Designing a minibinder for a Flavobacterium TonB domain protein

The target is a TonB C-terminal domain-containing protein from Flavobacterium. Its sequence, possibly one domain of the protein, is: MKKFLILILICLAQNVFSQSKKEQKTPDNLRDNLENYKSEEVIIDENQIYNTAGLEILPFFPGGKDAFDRFIKENYKNPENSKIKGKVYLNFIIEKDGSLSDIKVLRDIGFDTGAEAIRVLKMSPKWSPGKQYNKAVRVLFSAPIYVNSSTK

The site spans several strands and neighbouring loops. The starting design is a three-helix minibinder of 66 residues: NPPPPPLSPEQLEFFFDLDELDEEDYGLDAVIEAFRRLIREAKSPEEREVYRQYLQALEEYRRERQ

In silico complex, binder last:
């Protein structure tokens, strides 16, 4: 219950934040400051990888969480032992073009559940990339994959 | 450019089921150790830095629950 409410609040804040950024895109007096700022203080390291804290636009799977869950359910092959239930925790980089890279298993539940998660994520369609300063950026993303072999 | 701000505990809970993970035998400790390994094996300073940010937030979460 508490985690559900936190997820709702984060999603709502992200939507409002995105709309505000669009409205602030090109004020005339900001244009002069952006040129100076870009030449000295706004130059973004092309290789920097962002966490999600304070990111202006979060990356997302096309169609959102429900589509991601369906993608996992349709492609994830449960282990032969039908009594495995738990979560596989992963990190991966969502690149500026939305492709996934550096897929790493943080914790699996044995029986090659981590390797299977990597295989499935390598099949992912491109995500919508995260954005900062109106530019696509590399983002480290963390997600669980739920494994329940009793459901097939 | 300065590094992004550290993750808050609320943002960690968004991506991890920290309460469930903390209740599992060695679940949170396993994730923390995985990030330590990722830092040691990182191929670029950018990867190392973002893994450190997650590790710091996870260690702070664990400390507050002990």
């Amino acid at each position: 219950m508490k985690k559900f409410l936190i997820l709702i609040l984060i999603c709502l804040a992200q939507n409002v934040f995105s709309q505000s950024k669009k409205e602030q895109k090109t004020p005339d007096n900001l244009r002069d400051n952006l040129e100076n700022y870009k030449s000295e203080e706004v130059i973004i390291d092309e290789n920097q990888i962002y966490n999600t804290a304070g990111l202006e636009i979060l990356p997302f799977f096309p169609g959102g969480k429900d589509a991601f869950d369906r993608f996992i359910k349709e492609n994830y092959k449960n282990p032969e032992n039908s009594k495995i239930k738990g979560k596989v925790y992963l990190n991966f980089i969502i690149e500026k073009d939305g492709s996934l890279s550096d897929i790493k298993v943080l914790r699996d539940i044995g029986f090659d559940t981590g390797a299977e998660a990597i295989r499935v994520l390598k099949m992912s369609p491109k995500w919508s990339p995260g954005k900062q300063y109106n530019k696509a950026v590399r983002v480290l993303f963390s997600a669980p994959i739920y494994v329940n072999s009793s459901t097939k | 450019n300065p590094p992004p701000p550290p993750l808050s505990p609320e943002q960690l809970e968004f991506f991890f089921d920290l309460d469930e993970l903390d209740e599992e035998d060695y679940g949170l400790d396993a994730v923390i150790e995985a990030f330590r390994r990722l830092i040691r094996e990182a191929k670029s300073p950018e990867e190392r830095e973002v893994y450190r940010q997650y590790l710091q937030a996870l260690e702070e979460y664990r400390r507050e629950r002990q």

All structures and effects on binding come from computation, not measurement. Each variant is built from and compared with the parent sequence, the best design so far, and its replacements are kept only where stated. Residues belong to the binder unless marked as the target's.

What does L7Q+E20M+R37H+E46Q do to the starting design?

Prediction: This variant is a much poorer predicted binder. It cannot be placed reliably, so its contacts are unknown. In the parent, L7 lies against target N51 and A53, E20 pairs with target K87, R37 hydrogen-bonds to the target V105 backbone, and E46 rests on target N47, Q48 and I49. Disturbing any of these could contribute.

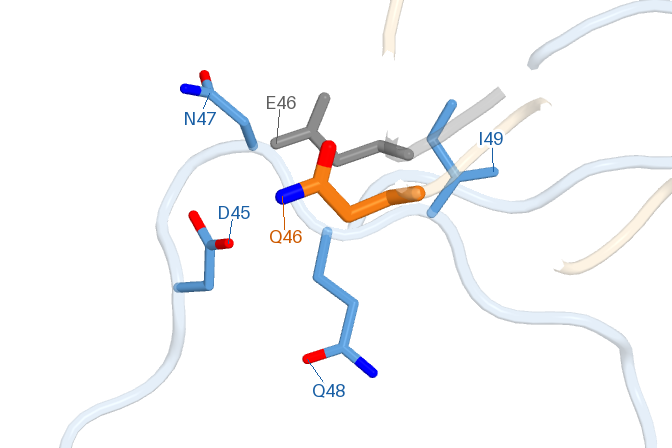
E46Q laid onto the earlier pose near target D45, N47, Q48 and I49, with the old side chain gray, the new one orange and target residues blue. In every panel, a dashed line is a polar contact in that particular model; some don't hold up in repeat predictions, and the text doesn't count them.

How does L7Q+F15M+F16L+V50I fare?

Prediction: It is expected to reduce affinity. The binder shifts, Q7 leaves target N51 and A53, and L16 keeps target S142 but loses target Y89 and L106. M15 trades its packing for contact with target L7 and a backbone hydrogen bond to target S142, while I50 keeps valine's partners. Lost hydrophobic coverage may outweigh the gains.

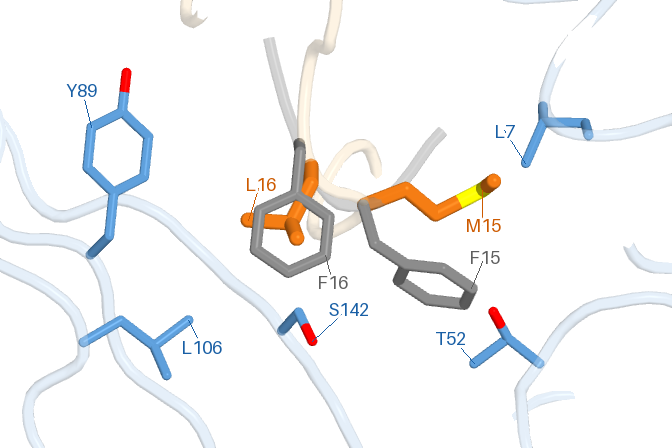
F15M+F16L near target L7, T52, Y89, L106 and S142, with the old binder laid onto the new pose.

What follows from Q11T+F14Y+E46V?

Prediction: The variant is expected to be a weaker binder. The shorter T11 only grazes target A53, where Q11 packed, and position 14 stays unengaged. V46 keeps its loop contacts and removes a negative charge near target D45, but any relief appears insufficient.

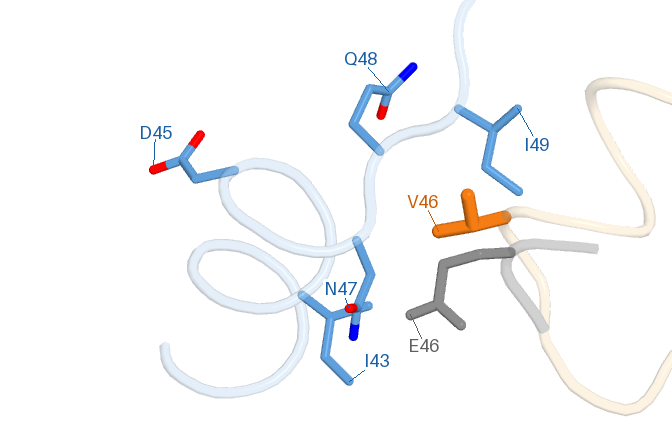
E46V beside target D45, N47, Q48 and I49.

What is the effect of L38Y+E46D+E47V+R52E?

Prediction: It is expected to enhance affinity, and becomes the parent sequence. L38 reached only target K104, whereas Y38 spreads over target K104, V105 and L106 and hydrogen-bonds to the target V105 backbone. V47 still meets target I49 without placing an acid near target D102. D46 keeps the same neighbours and E52 has no lasting contact. Broader packing and less repulsion are plausible causes, though neither is isolated.

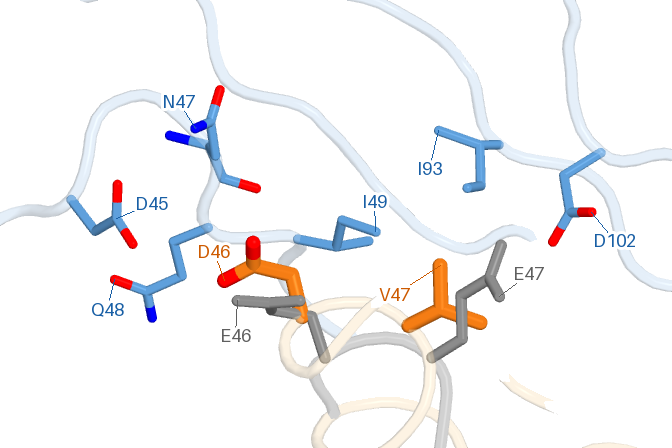
E46D+E47V with target D45, N47, Q48, I49, I93 and D102.

How does F15V+Y51E compare with this parent?

Prediction: Affinity is expected to stay about the same. The smaller V15 retains target S142 but loses target T52 and F141. E51 gives up target N91 and L140 for a salt bridge with target K104, close to the acidic target D102. Gains and losses may cancel.

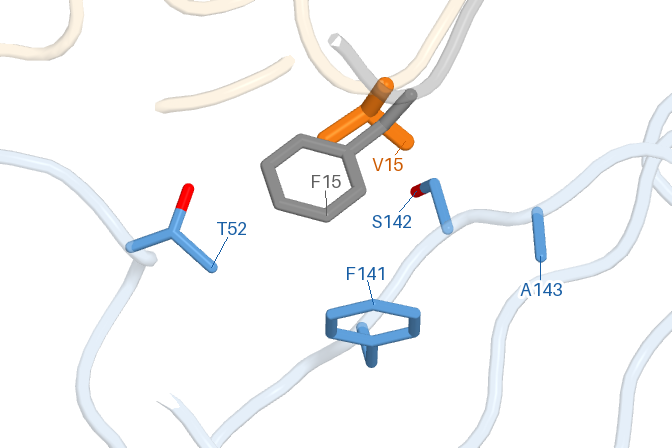
F15V with target T52, F141, S142 and A143.

What happens with L7F+L21A+E24K+V50I?

Prediction: This variant is expected to be a much weaker binder. A21 no longer reaches target Y89, and reversing the charge at position 24 removes a salt bridge with target R107. The binder shifts, F7 loses target A53, and E20 parts from target K87. I50 adds target Y50, apparently too little to compensate.

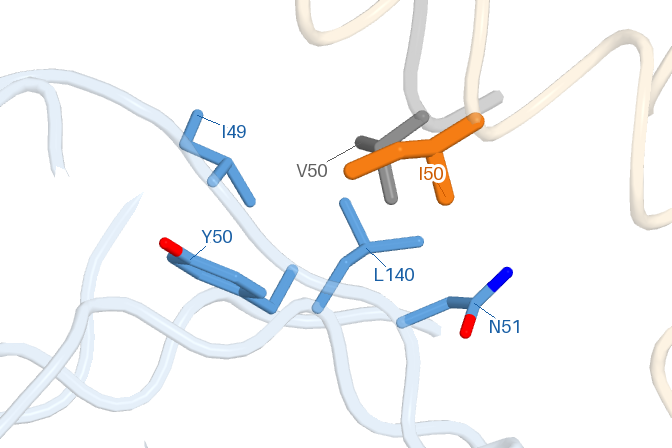
V50I among target I49, Y50, N51 and L140.

How does F16S+L21N+Y38A+V50W fare?

Prediction: It is expected to reduce affinity greatly. No dependable pose emerges. The replacements remove side chains that covered target Y89, K104 and L106, and tryptophan may be too bulky for valine's place among target I49, N51 and L140.

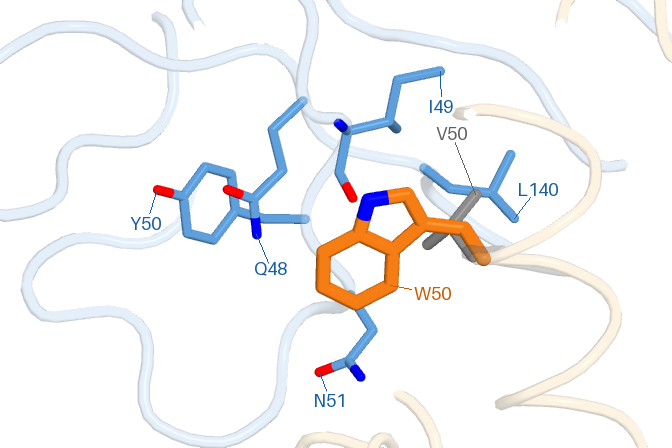
V50W laid onto the earlier pose near target Q48, I49, Y50, N51 and L140.

What does E10D+F16M do?

Prediction: The variant is a better predicted binder and becomes the parent sequence. M16 loses phenylalanine's contacts with target Y89, L106 and S142, and the previously free position 10 only brushes target L58. The binder shifts, however, so that S8 and Q11 hydrogen-bond to target T52. The benefit may come from this repositioning, since the replaced residues' own contacts do not explain it.

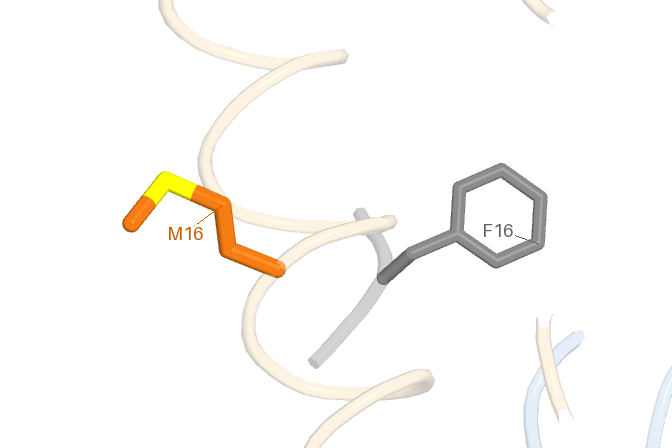
F16M, with the old binder laid onto the new pose and no target residue near enough to draw.

What follows from D22G+F35Y+L58A?

Prediction: It is a comparable predicted binder, so the parent stays. Y35 rests on target L106 as F35 did, G22 loses only a faint contact with target R107, and position 58 remains off the interface.

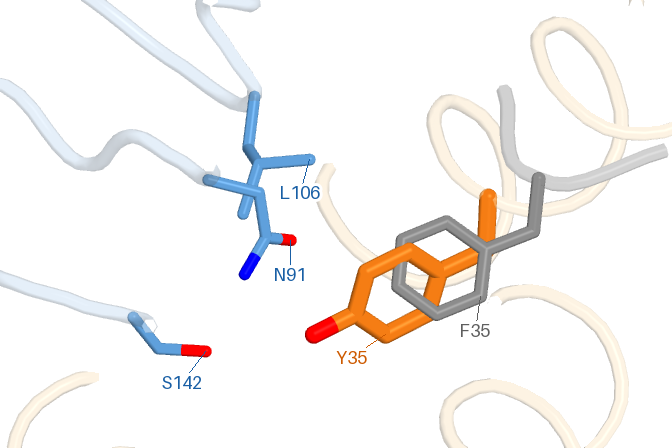
F35Y with target N91, L106 and S142.

What is the effect of D22E+Y38L+V47E+L58F?

Prediction: These replacements are expected to reduce affinity sharply. L38 keeps target K104 but loses target L106, and E47 returns an acid to the vicinity of target D102. The binder shifts, and S8 and Q11 lose their hydrogen bonds to target T52. Since E22 and F58 make no lasting contact, the two reversions are the likelier causes.

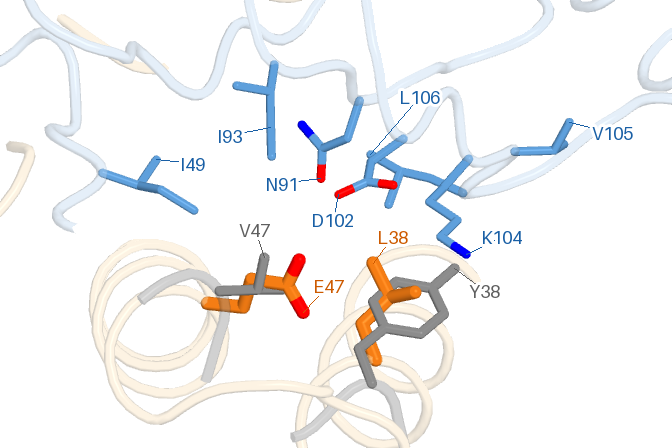
Y38L+V47E near target I49, D102, K104, V105 and L106.

How does F15M+Y38F compare?

Prediction: It is a far poorer predicted binder. Its position on the target is uncertain. In the parent, F15 has no stable contact, while Y38 lies on target K104 and L106. Phenylalanine keeps the ring, so the tyrosine hydroxyl may matter, although F15M could also contribute.

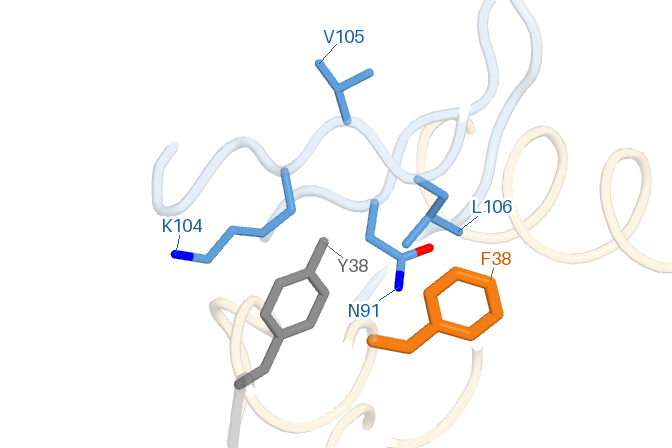
Y38F laid onto the earlier pose near target N91, K104, V105 and L106.

What happens with F35Y+E49R+E59L+Y61F?

Prediction: The variant is expected to be a stronger binder and becomes the parent sequence. Y35 stays on target L106, R49 now grazes target Q48, and positions 59 and 61 remain unengaged. Elsewhere, P5 gains target G54, Q11 moves its hydrogen bond from target T52 to target S142, and Y51 loses its hydrogen bond to target N91. These exchanges reveal no clear cause.

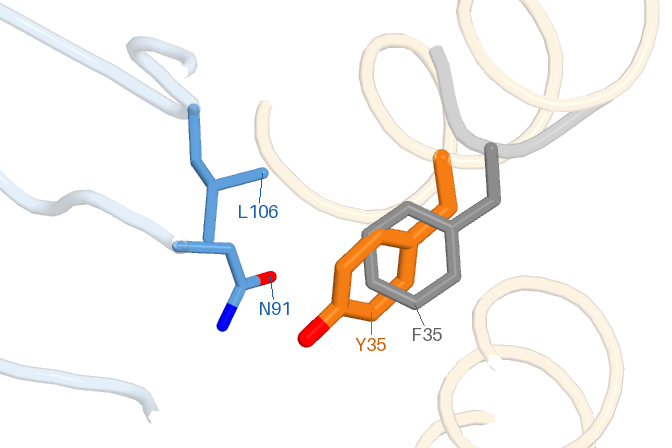
F35Y beside target N91 and L106.

What does S8H+D17W+D46H+Y51W do?

Prediction: A much weaker binder is expected. No reliable placement is found. In the parent, S8 hydrogen-bonds to target T52, and D17 forms a salt bridge with target K87 and a hydrogen bond with target Y89. D46 sits against the loop around target Q48, and Y51 against target N91 and L140. Larger side chains may crowd these sites, and tryptophan cannot supply D17's charge.

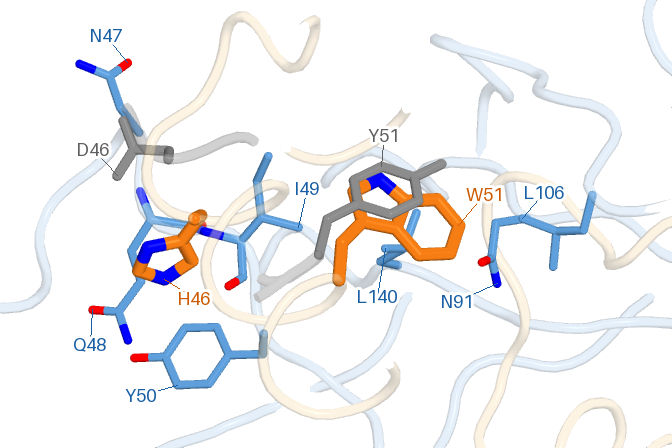
D46H+Y51W laid onto the earlier pose near target N47, Q48, I49, N91 and L140.

How does D22G+Y26N+K43R fare?

Prediction: It is expected to enhance affinity, and becomes the parent sequence. None of these loop positions holds the target before or after, so contacts do not explain the result. Glycine and asparagine often suit turns, making an effect on loop shape possible.

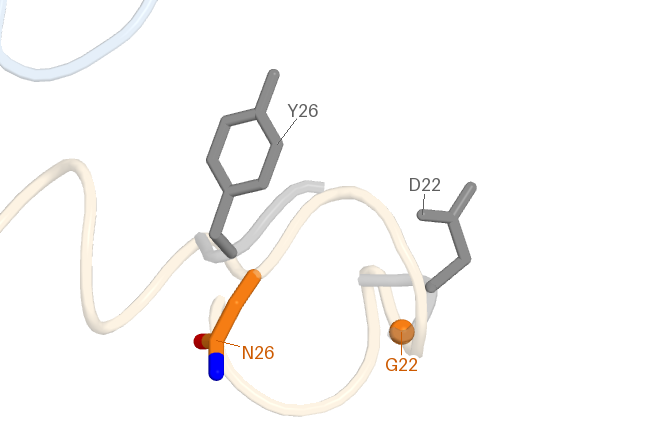
D22G+Y26N, with no target residue near enough to draw.

What follows from Y35F+Y38L+R49W?

Prediction: This variant is a much poorer predicted binder. L38 retains only target K104, losing tyrosine's wider packing and its hydrogen bond to the target V105 backbone. F35 adds target N91, while W49 loses arginine's marginal contacts. The loss of Y38 is again a likely contributor.

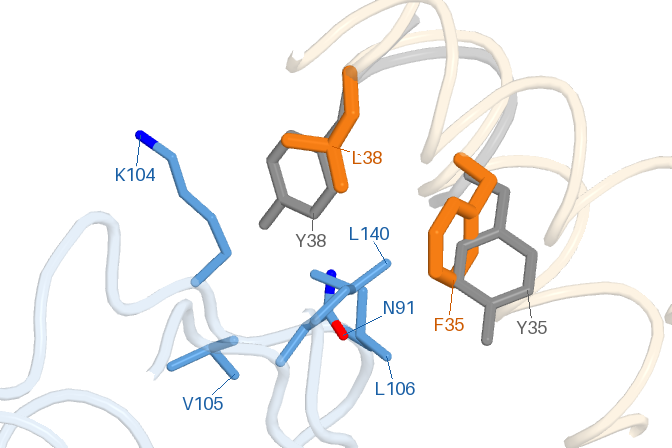
Y35F+Y38L with target N91, K104, V105, L106 and L140.

What is the effect of P5N+F14L+V47L?

Prediction: It is expected to be a weaker binder. F14, unengaged in the starting design, sits among target Y89, L106, S142, A143 and P144 in this parent, and L14 reaches only target Y89. N5 loosens proline's hold on target A53 and G54, while L47 packs more firmly against target I49. Losing the broad aromatic contact probably matters, though it is not tested alone.

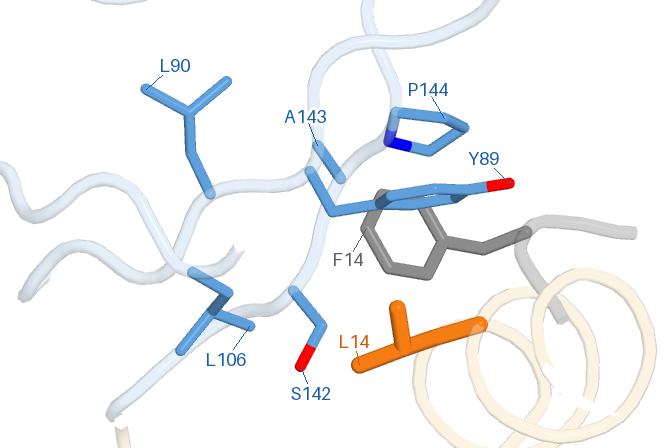
F14L among target Y89, L106, S142, A143 and P144.

How does Q11M+Y38E+Y51Q+Y54T compare?

Prediction: The variant is a poorer predicted binder. M11 loses the hydrogen bond to target S142, and Q51 keeps target L140 but not target N91. T54 merely brushes target N51, giving up hydrogen bonds to the backbone of target T52 and L140. E38 loses target V105 and L106 but hydrogen-bonds to target N91, which, with new D10 contacts at target T52 and F141, may soften the loss.

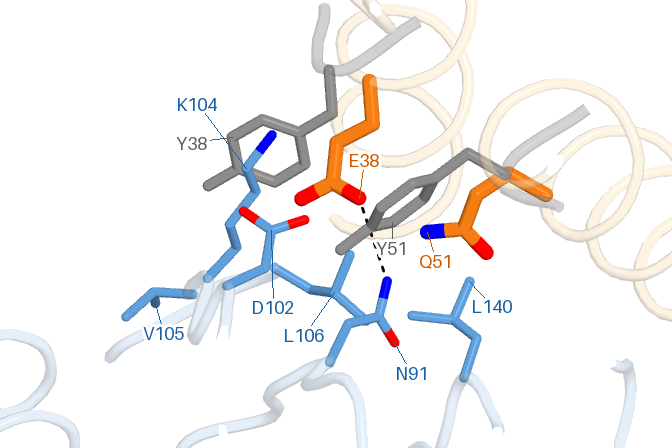
Y38E+Y51Q with target N91, D102, K104, V105, L106 and L140.

The best design combines L38Y+E46D+E47V+R52E, E10D+F16M, F35Y+E49R+E59L+Y61F and D22G+Y26N+K43R. It is a far better predicted binder than the start, with a confidently modelled interface. Its sequence is: NPPPPPLSPDQLEFFMDLDELGEEDNGLDAVIEAYRRYIREARSPDVRRVYEQYLQALLEFRRERQ

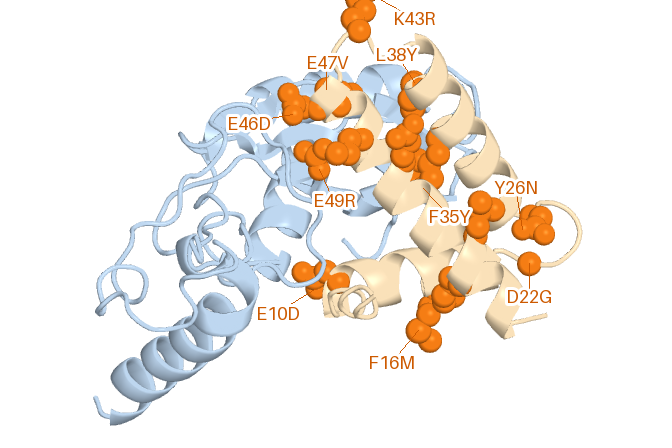
The final complex, with the target pale blue, the binder pale orange and side chains that differ from the start as orange spheres.

The predictions favor aromatic side chains across the target's strands, especially tyrosines that can both pack and hydrogen-bond to backbone. Y38, over target K104, V105 and L106, has the most support: every variant replacing it is a poorer predicted binder, though none changes it alone. F14 covers the patch around target Y89 and P144, while Y54 bonds to the backbone of target T52 and L140. Y51 also meets target L140 but appears more tolerant of change.

Around these, the favored design places L18 and L21 on target Y89, V31, A34 and Y35 on target L106, and a compact V50 among target I49, N51 and L140. The acids D17 and D25 pair with target K87 and R107, respectively, and the polar S8, Q11 and Q53 hydrogen-bond to target T52, S142 and N51.

Because the replacements come in groups, the cautions are inferences. The predictions argue against shrinking F14, Y38 or Y54, enlarging V50, returning an acid to position 47 near target D102, or removing acids that face target K87 and R107.